# Changing the interface of a minibinder against a single-stranded DNA-binding protein

The target was a single-stranded DNA-binding protein from Actinomycetes, with this sequence: MSEIVTVSGLVATTPRHLVTQDGLPITSFRMAASHRRFDRTANKWVDGETNWFTVTAFRQLAINSAGSISKGERVLVTGKLRVRDWDNGERAGTSVEVEAEALGHDLTWGTAIFTRTVLVREPDPADDSESEDESEEELVAAK

The starting design was a 71-residue minibinder with three helices: QRSLSREEAERVMEQFRSMLAAELEELRKELEKAGSKGKKKKAEAAIEILEEFYEFYNTESFMDMLLNAAQ

Co-folded model of the target and the binder:
């Protein structure tokens, strides 16, 4: 059981993408989430502590994120949080990891152009079914 | 689709480490060539970030993530 979190921040490394021999796409990058705080000594707002996240995406999200985000951009990530201690004998630390379930640009900081991933729909004979009521056709409202 | 073998997962981790090692080498060359304080500071910060990222690909945490995602 994993906690689901939503975090936002700066893409701090070039997202790295590869596909395994069995065809599993993977994209991974580091993200910096910084807080603003008021510095009473300088009497102004400054960046405070930075929380670091390692973000990993799989499958279609990995493909789409590798083609959509770059180092230096601001993103929102929702996914499974993992917090792991590690120790390699010389260094020790805590790894804060997010297995992404959704990922996108944080529009607080800019704009983005969206292109839908096209999924081929099976033909449905009812789709070209009769349209006996001609009056309805002339009024299809825009969505 | 079958689960990813542990041996293949280790190869994937090695591929990620190799990409980061190559990027780290490029950054270290940039640090040596940096002519300004700003460029040096940027390169040093980037190296530190990537070194920690490299260590992530040595962990059982990423191994487990790969094995679960392949199912």

None of these binders was made or tested, and all structures and binding effects were computed.

The site lay mostly across the target's β-strands. Binder helix 1 rested on target Arg16, Leu18, Thr20 and Ile26. Helix 2 covered target Thr13, Ser28, Arg30, Trp52 and Thr54, while helix 3 reached target Thr56, Phe58, Arg82, Glu97 and Glu99. The surface thus mixed hydrophobic side chains with small polar ones and charges of both signs. Each mutant was built from, and compared with, the best design up to that point, called the incumbent.

## p.Glu8Ala/p.Met65His

When p.Glu8Ala/p.Met65His was introduced, predicted binding weakened greatly. Binder Glu8, in helix 1, had hydrogen-bonded to the backbone of target Gln21, close to the like charge of target Asp22. Binder Met65, in helix 3, had lain against target Thr56, Phe58, Arg82 and Glu99. The mutant could not be placed reliably on the target. A rigid, polar histidine may have fitted poorly where flexible methionine had been, but either change could have been responsible.

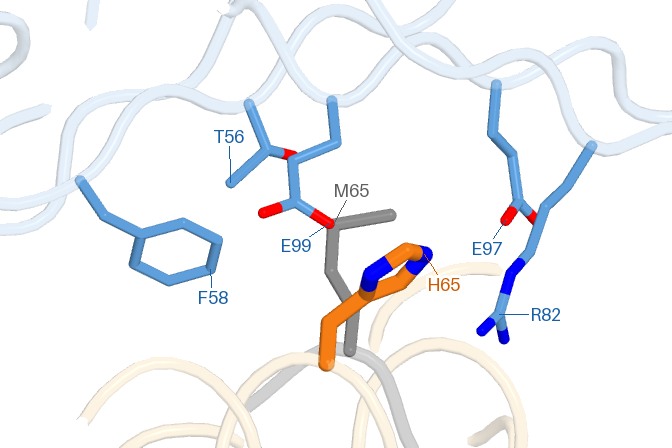
Binder p.Met65His is shown with the old side chain in gray, the new one in orange, and target Thr56, Phe58, Arg82, Glu97 and Glu99 in blue. These views use one predicted model apiece and draw its polar contacts as dashes; the text goes by what most predictions agree on, which may be fewer bonds.

## p.Gln15Leu/p.Phe56Asn

The predicted effect of p.Gln15Leu/p.Phe56Asn was much weaker binding. Binder Gln15, in helix 1, had touched target Leu18, and binder Phe56, in helix 2, had covered target Thr54 and Glu97. No dependable arrangement of the new complex emerged. Leucine is a reasonable neighbour for another leucine, so suspicion fell on the exchange of an aromatic ring for a small amide, although the two changes were not separated.

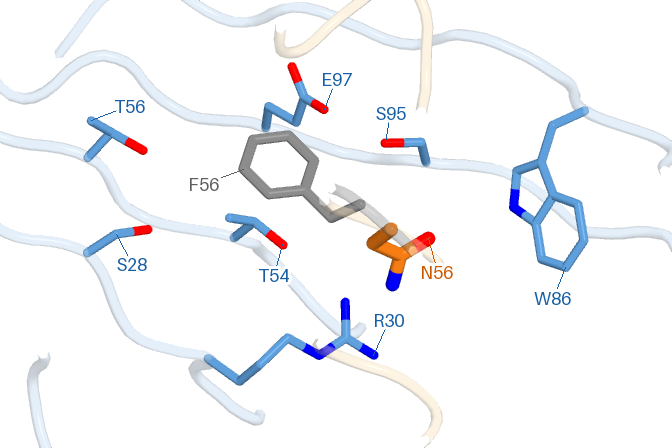
Binder p.Phe56Asn appears with target residues including Thr54, Trp86 and Glu97.

## p.Glu23Lys

For p.Glu23Lys, computed binding moved in neither direction, and the incumbent stayed. Binder Glu23, in helix 1, had formed a salt bridge with target Arg16, whereas the lysine only grazed that residue. Tolerance of a charge reversal suggested that the bridge contributed little, as is common when water competes for an ion pair.

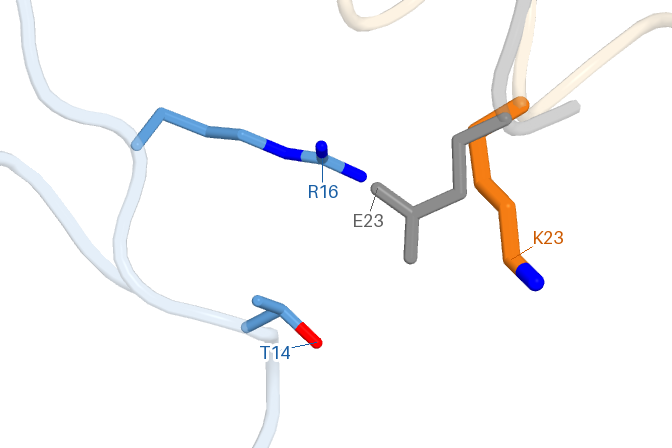
Binder p.Glu23Lys is drawn beside target Thr14 and Arg16.

## p.Phe16Lys/p.Phe56Arg

The modelled affinity of p.Phe16Lys/p.Phe56Arg was far lower than the incumbent's. Binder Phe16, in helix 1, had nestled against target Arg16, Leu18 and Ile26, while binder Phe56 had met target Thr54 and Glu97. With both rings replaced by positive side chains, the binder's position became uncertain. Lost nonpolar packing and repulsion from target Arg16 were plausible causes.

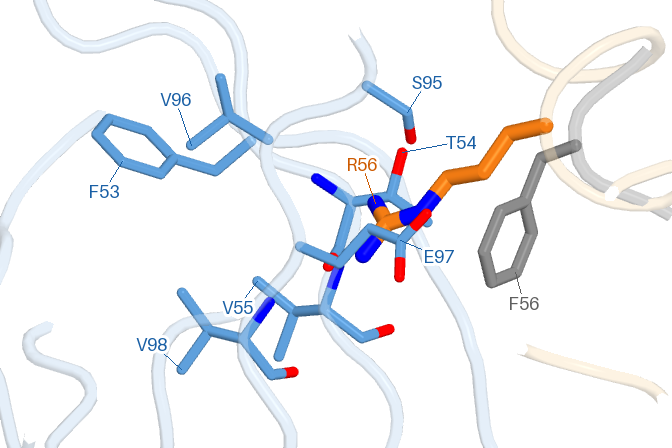
Binder p.Phe56Arg, with the mutant laid onto the earlier design's pose, is shown near target Thr54, Ser95 and Glu97.

## p.Phe16Glu

Relative to the incumbent, p.Phe16Glu was predicted to disfavor complex formation strongly. This change alone removed the ring that had met target Arg16, Leu18 and Ile26, and it left no trustworthy model of the complex. Glutamate might have paired with the arginine, but a carboxylate is costly to bury beside leucine and isoleucine. Binder position 16 therefore seemed to need hydrophobic surface more than a complementary charge.

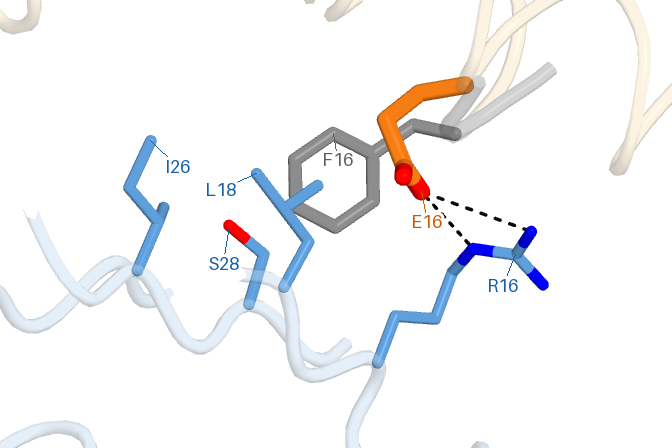
Binder p.Phe16Glu is seen among target Arg16, Leu18, Ile26 and Ser28.

## p.Ala70Leu

The p.Ala70Leu mutant lost predicted affinity. Binder Ala70, near the end of helix 3, had made only glancing contact with target Leu24 and Arg59. The larger leucine settled against target Leu24, and binder Phe16 gained contact with target Ser28. These apparently useful contacts did not explain the loss.

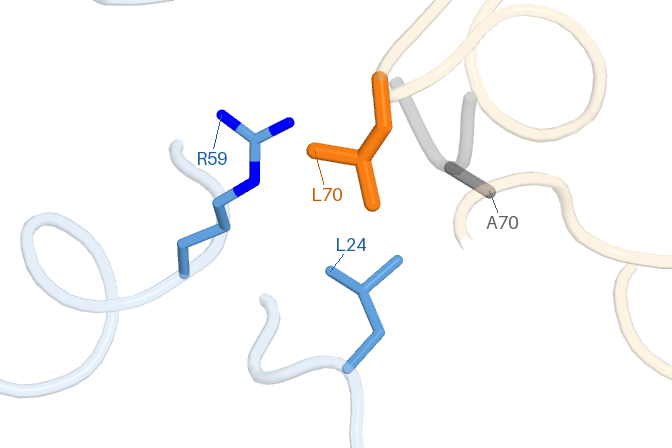
Binder p.Ala70Leu is shown by target Leu24 and Arg59, with the old binder laid onto the new pose.

## p.Phe62Met

When p.Phe62Met was introduced, expected binding stayed about the same, and the starting design remained the incumbent. Binder Phe62, in helix 3, had only brushed target Thr56, and methionine lay just as lightly against target Thr54, Thr56 and Glu97. Elsewhere, binder Leu4 reached target Leu24 and binder Val12 reached target Leu18 and Ile26, without net benefit. This ring was probably replaceable because it had been so little engaged.

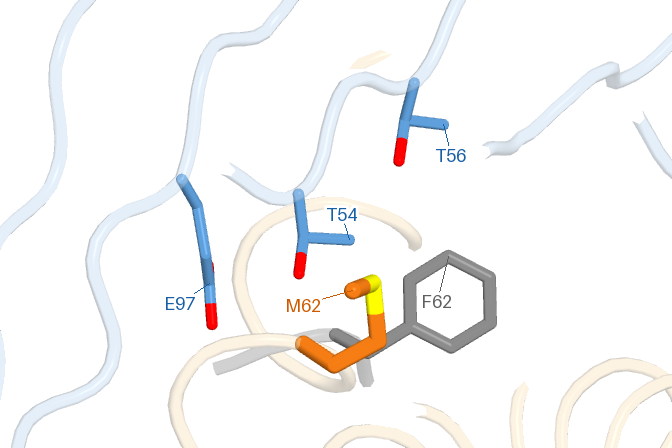
Binder p.Phe62Met appears beside target Thr54, Thr56 and Glu97.

## p.Val12Ile/p.Asn68Arg

The computed effect of p.Val12Ile/p.Asn68Arg was stronger binding, and this mutant became the incumbent. In helix 1, binder Ile12 kept valine's contact with target Thr20 while adding one carbon. In helix 3, binder Asn68 had lacked a steady partner, but the longer arginine formed a salt bridge with target Glu99. It also approached the positive charges of target Lys80 and Arg82, and binder Met65 lost its contact with the latter. Fuller packing, the new ion pair or both may have outweighed those costs.

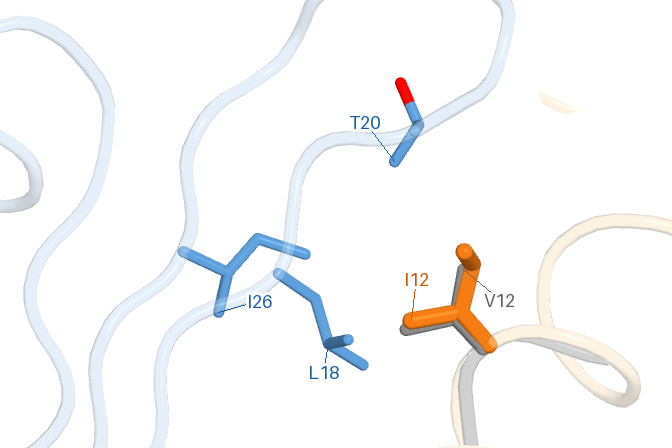
Binder p.Val12Ile is drawn with target Leu18, Thr20 and Ile26.

## p.Ala46Glu/p.Glu48Pro

For p.Ala46Glu/p.Glu48Pro, the direction of predicted binding was upward, and both changes were carried forward. Neither of these helix 2 positions had made steady contact with the target. Binder Glu46 now formed a salt bridge with Lys71 in a target loop, while binder Pro48 remained unengaged. Binder Arg68 was no longer close to target Lys80, and a backbone hydrogen bond between binder Gln71 and target Arg59 disappeared. The new bridge was the simplest explanation, but proline can bend or disrupt a helix, and an effect on shape could not be excluded.

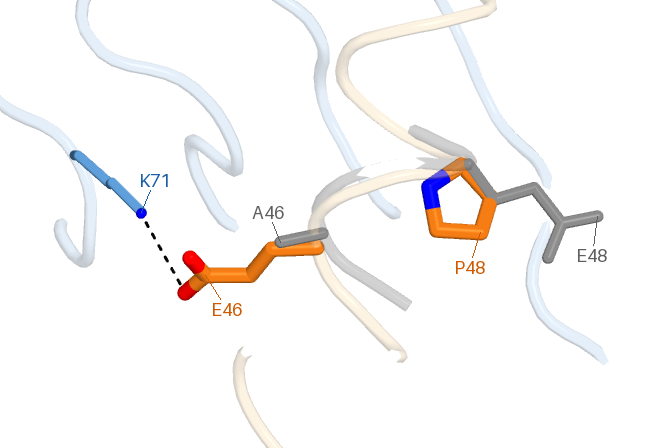
Binder p.Ala46Glu/p.Glu48Pro is shown with target Lys71.

## p.Phe56Met/p.Arg68Leu

The expected affinity of p.Phe56Met/p.Arg68Leu was far below that of the incumbent. Binder Met56 still met target Thr54 but lost the ring's contact with target Glu97. Binder Leu68 removed a like charge near target Arg82 and scarcely touched it. New contacts from binder Phe62 to target Thr56 and from binder Leu66 to target Phe58 did not compensate. Hydrophobicity alone may have been insufficient at position 56, though the accompanying change prevented a firm conclusion.

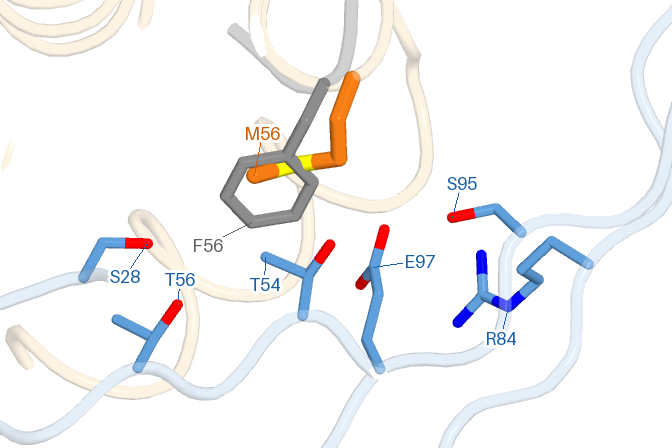
Binder p.Phe56Met appears with target residues including Thr54, Thr56 and Glu97.

## p.Thr59Trp/p.Arg68Trp

Compared with the incumbent, p.Thr59Trp/p.Arg68Trp was modelled as much less favorable to complex formation. Binder Thr59, in the loop between helices 2 and 3, had had no lasting target contact, and binder Arg68 had sat near target Arg82. The mutant adopted no well-defined position on the target. Either bulky indole might have crowded the interface or disturbed the binder's fold, but there were no reliable contacts from which to judge.

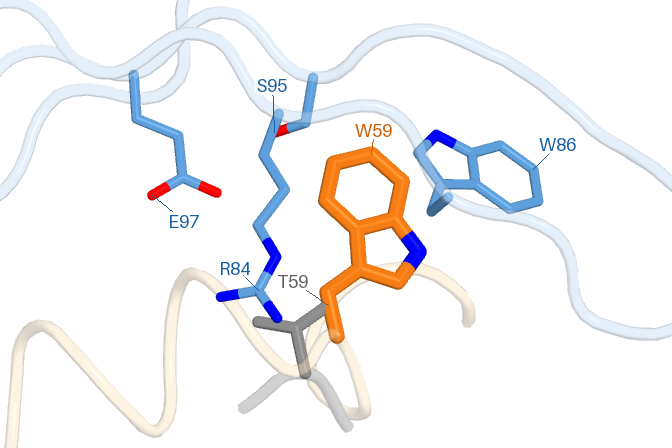
Binder p.Thr59Trp is seen with target Arg84, Trp86, Ser95 and Glu97.

## p.Phe53Trp

The p.Phe53Trp mutant was predicted to lose affinity. Binder Phe53, in helix 2, had fitted among target Thr13, Ser28, Phe29, Arg30 and Thr54. Tryptophan kept most of this packing, reached target Arg16 and hydrogen-bonded to target Ser28, but lost target Thr54. Further contacts appeared, including one between binder Glu55 and target Asn88. The larger ring presumably fitted less well, in a way that added contacts could not repair.

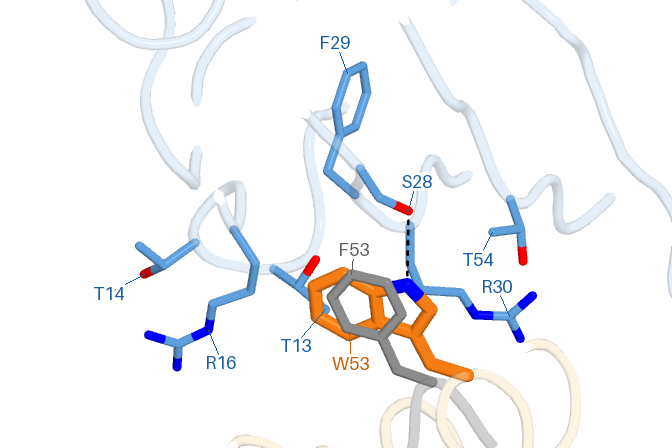
Binder p.Phe53Trp is drawn among target residues including Thr13, Arg16, Ser28, Arg30 and Thr54.

## p.Glu46Asp/p.Arg68Asn

With p.Glu46Asp/p.Arg68Asn introduced, computed binding was essentially unchanged, and the incumbent was retained. Binder Asp46, although shorter than glutamate, preserved the salt bridge with target Lys71. Binder position 68 returned to its original asparagine, which merely skimmed target Arg82. Unless the changes offset each other, either acid could serve at position 46, and the binder's Arg68 was dispensable in this background.

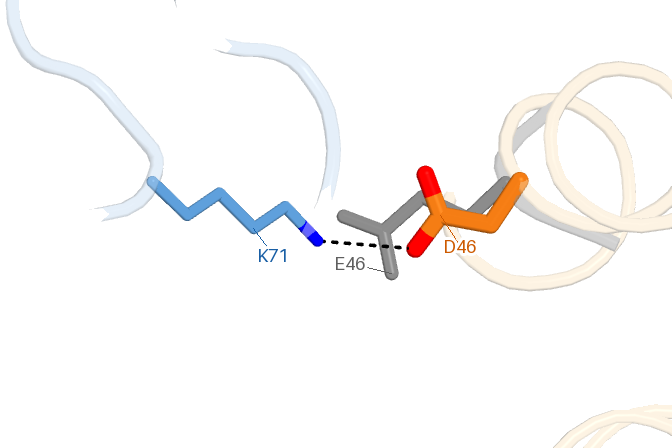
Binder p.Glu46Asp is shown beside target Lys71.

## p.Ile12Phe

The expected effect of p.Ile12Phe was much weaker binding. Binder Ile12 had rested on target Thr20, whereas phenylalanine spread across target Leu18, Val19, Thr20 and Ile26. Meanwhile, binder Gln15 lost contact with target Leu18, and binder Leu66 with target Ile26. The ring seemed to take up surface at its neighbours' expense, in a space suited to the more compact valine or isoleucine.

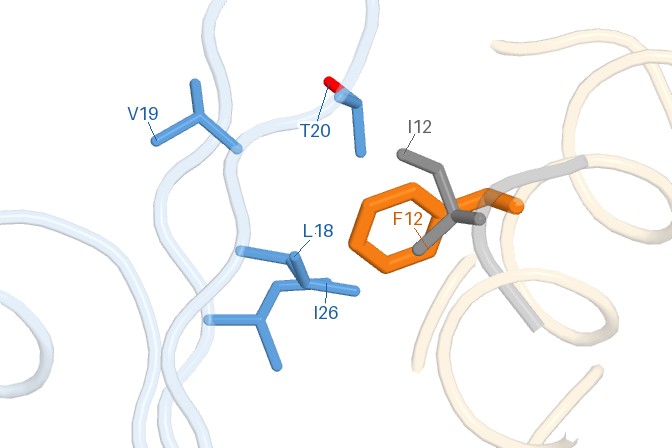
Binder p.Ile12Phe appears with target Leu18, Val19, Thr20 and Ile26.

## p.Thr59Ser

For p.Thr59Ser, modelled binding showed no clear shift, and the change was not kept. Unlike the threonine, binder Ser59 leaned on target Arg84. Binder Ile49 also gained a backbone hydrogen bond with target Arg30, and binder Glu52 and Phe62 reached target Trp86 and Ile26, respectively. The loop apparently accepted either small hydroxyl side chain, with no evident reward for the extra contacts.

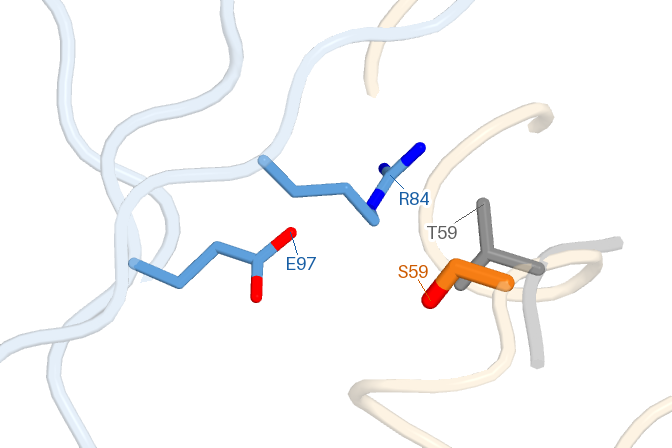
Binder p.Thr59Ser is drawn near target Arg84 and Glu97.

## p.Tyr57Phe

The predicted affinity of p.Tyr57Phe was higher than the incumbent's, and the change was adopted. Binder Tyr57, in helix 2, had hydrogen-bonded to target Ser28. Phenylalanine, which lacks only the hydroxyl, packed against that serine instead. A hydroxyl must shed water to enter an interface, and here its hydrogen bond may not have repaid that cost.

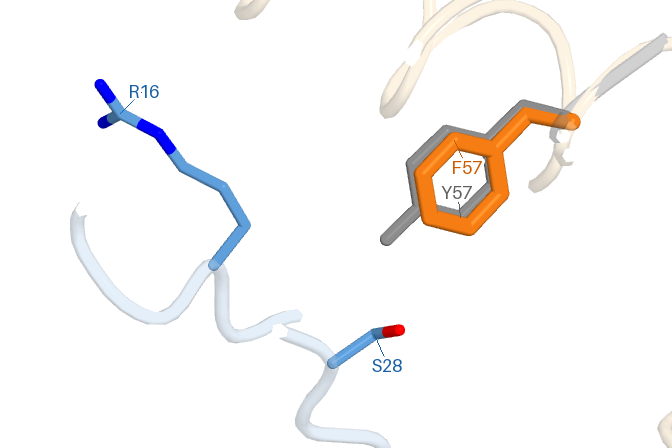
Binder p.Tyr57Phe is seen beside target Arg16 and Ser28.

## p.Phe53Glu/p.Ala70Ser

Relative to the incumbent, p.Phe53Glu/p.Ala70Ser was computed to disfavor the complex. Binder Glu53 still lay against target Thr13 and Arg30, and added a hydrogen bond to that threonine and a salt bridge with target Arg16. However, it gave up the ring's packing against target Ser28, Phe29 and Thr54. Binder Ser70, like alanine, hardly touched target Leu24, and binder Leu20 gained contact with target Arg16. The polar interactions probably replaced the ring only in part, although a cost from the serine remained possible.

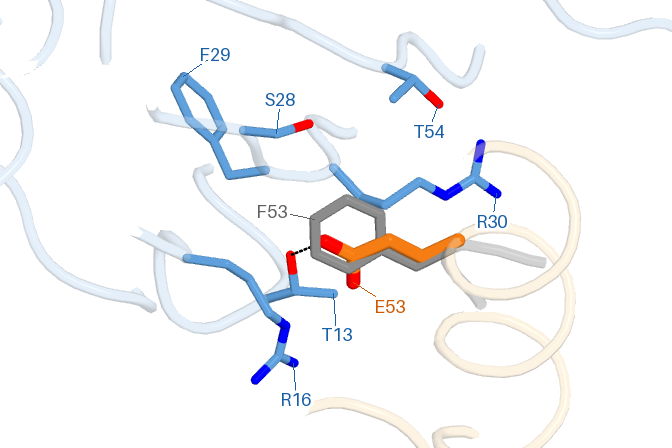
Binder p.Phe53Glu is shown among target Thr13, Arg16, Ser28, Phe29, Arg30 and Thr54.

## p.Glu52Gln/p.Phe53Val

The p.Glu52Gln/p.Phe53Val mutant suffered a large loss of predicted affinity. In helix 2, binder Gln52 still touched target Arg30 but could not maintain glutamate's salt bridge. Binder Val53 retained only target Arg30 from the broad patch that phenylalanine had covered. Elsewhere, binder Leu66 gained contact with target Phe58, and binder Arg2 left target Asp22. An underfilled patch and a missing ion pair could both have contributed.

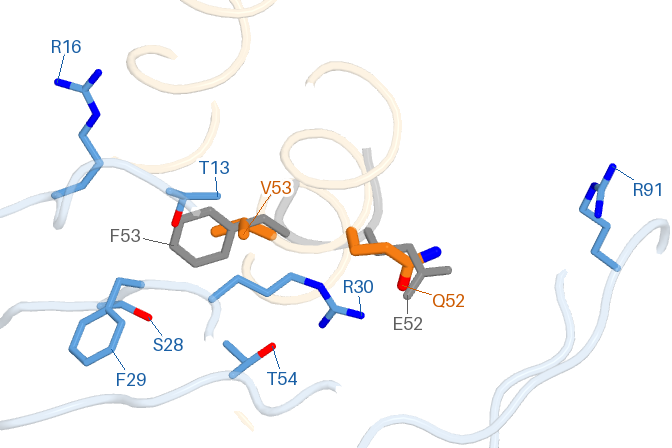
Binder p.Glu52Gln/p.Phe53Val appears with target residues including Thr13, Ser28, Arg30, Thr54 and Arg91.

## The design carrying p.Val12Ile/p.Ala46Glu/p.Glu48Pro/p.Tyr57Phe/p.Asn68Arg

The best design overall had this sequence: QRSLSREEAERIMEQFRSMLAAELEELRKELEKAGSKGKKKKAEAEIPILEEFYEFFNTESFMDMLLRAAQ

It was predicted to bind far better than the starting design, and its interface was modelled with confidence.

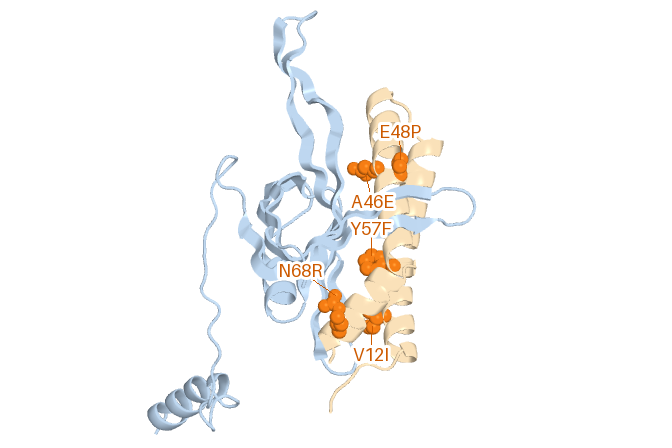
The whole final complex shows the target in pale blue, the binder in pale orange, and the side chains that differ from the start as orange spheres.

The predictions favored a binder that laid closely fitting phenylalanines across the target's strands. The clearest cases were binder Phe16 against target Arg16, Leu18 and Ile26, binder Phe53 between target Thr13, Arg30 and Thr54, and binder Phe57 against target Ser28. Binder Phe56 over target Thr54 and Glu97, and binder Met65 over target Thr56 and Phe58, also appeared worth preserving, though they were replaced only in double mutants.

Around these residues, the predictions favored a compact branched side chain at binder position 12 and acids at positions 46 and 52, facing target Lys71 and Arg30, with the evidence for both acids coming from paired changes. Binder Arg68 could pair with target Glu99 but seemed optional, and binder positions 23, 59 and 62 tolerated lysine, serine and methionine, respectively.

The changes to avoid, according to the predictions, were charge at binder position 16, replacement of the phenylalanine at 53 or probably 56, an aromatic ring at 12 and leucine at 70. On this surface, the fit of a side chain appeared to matter more than the extra contacts it could make.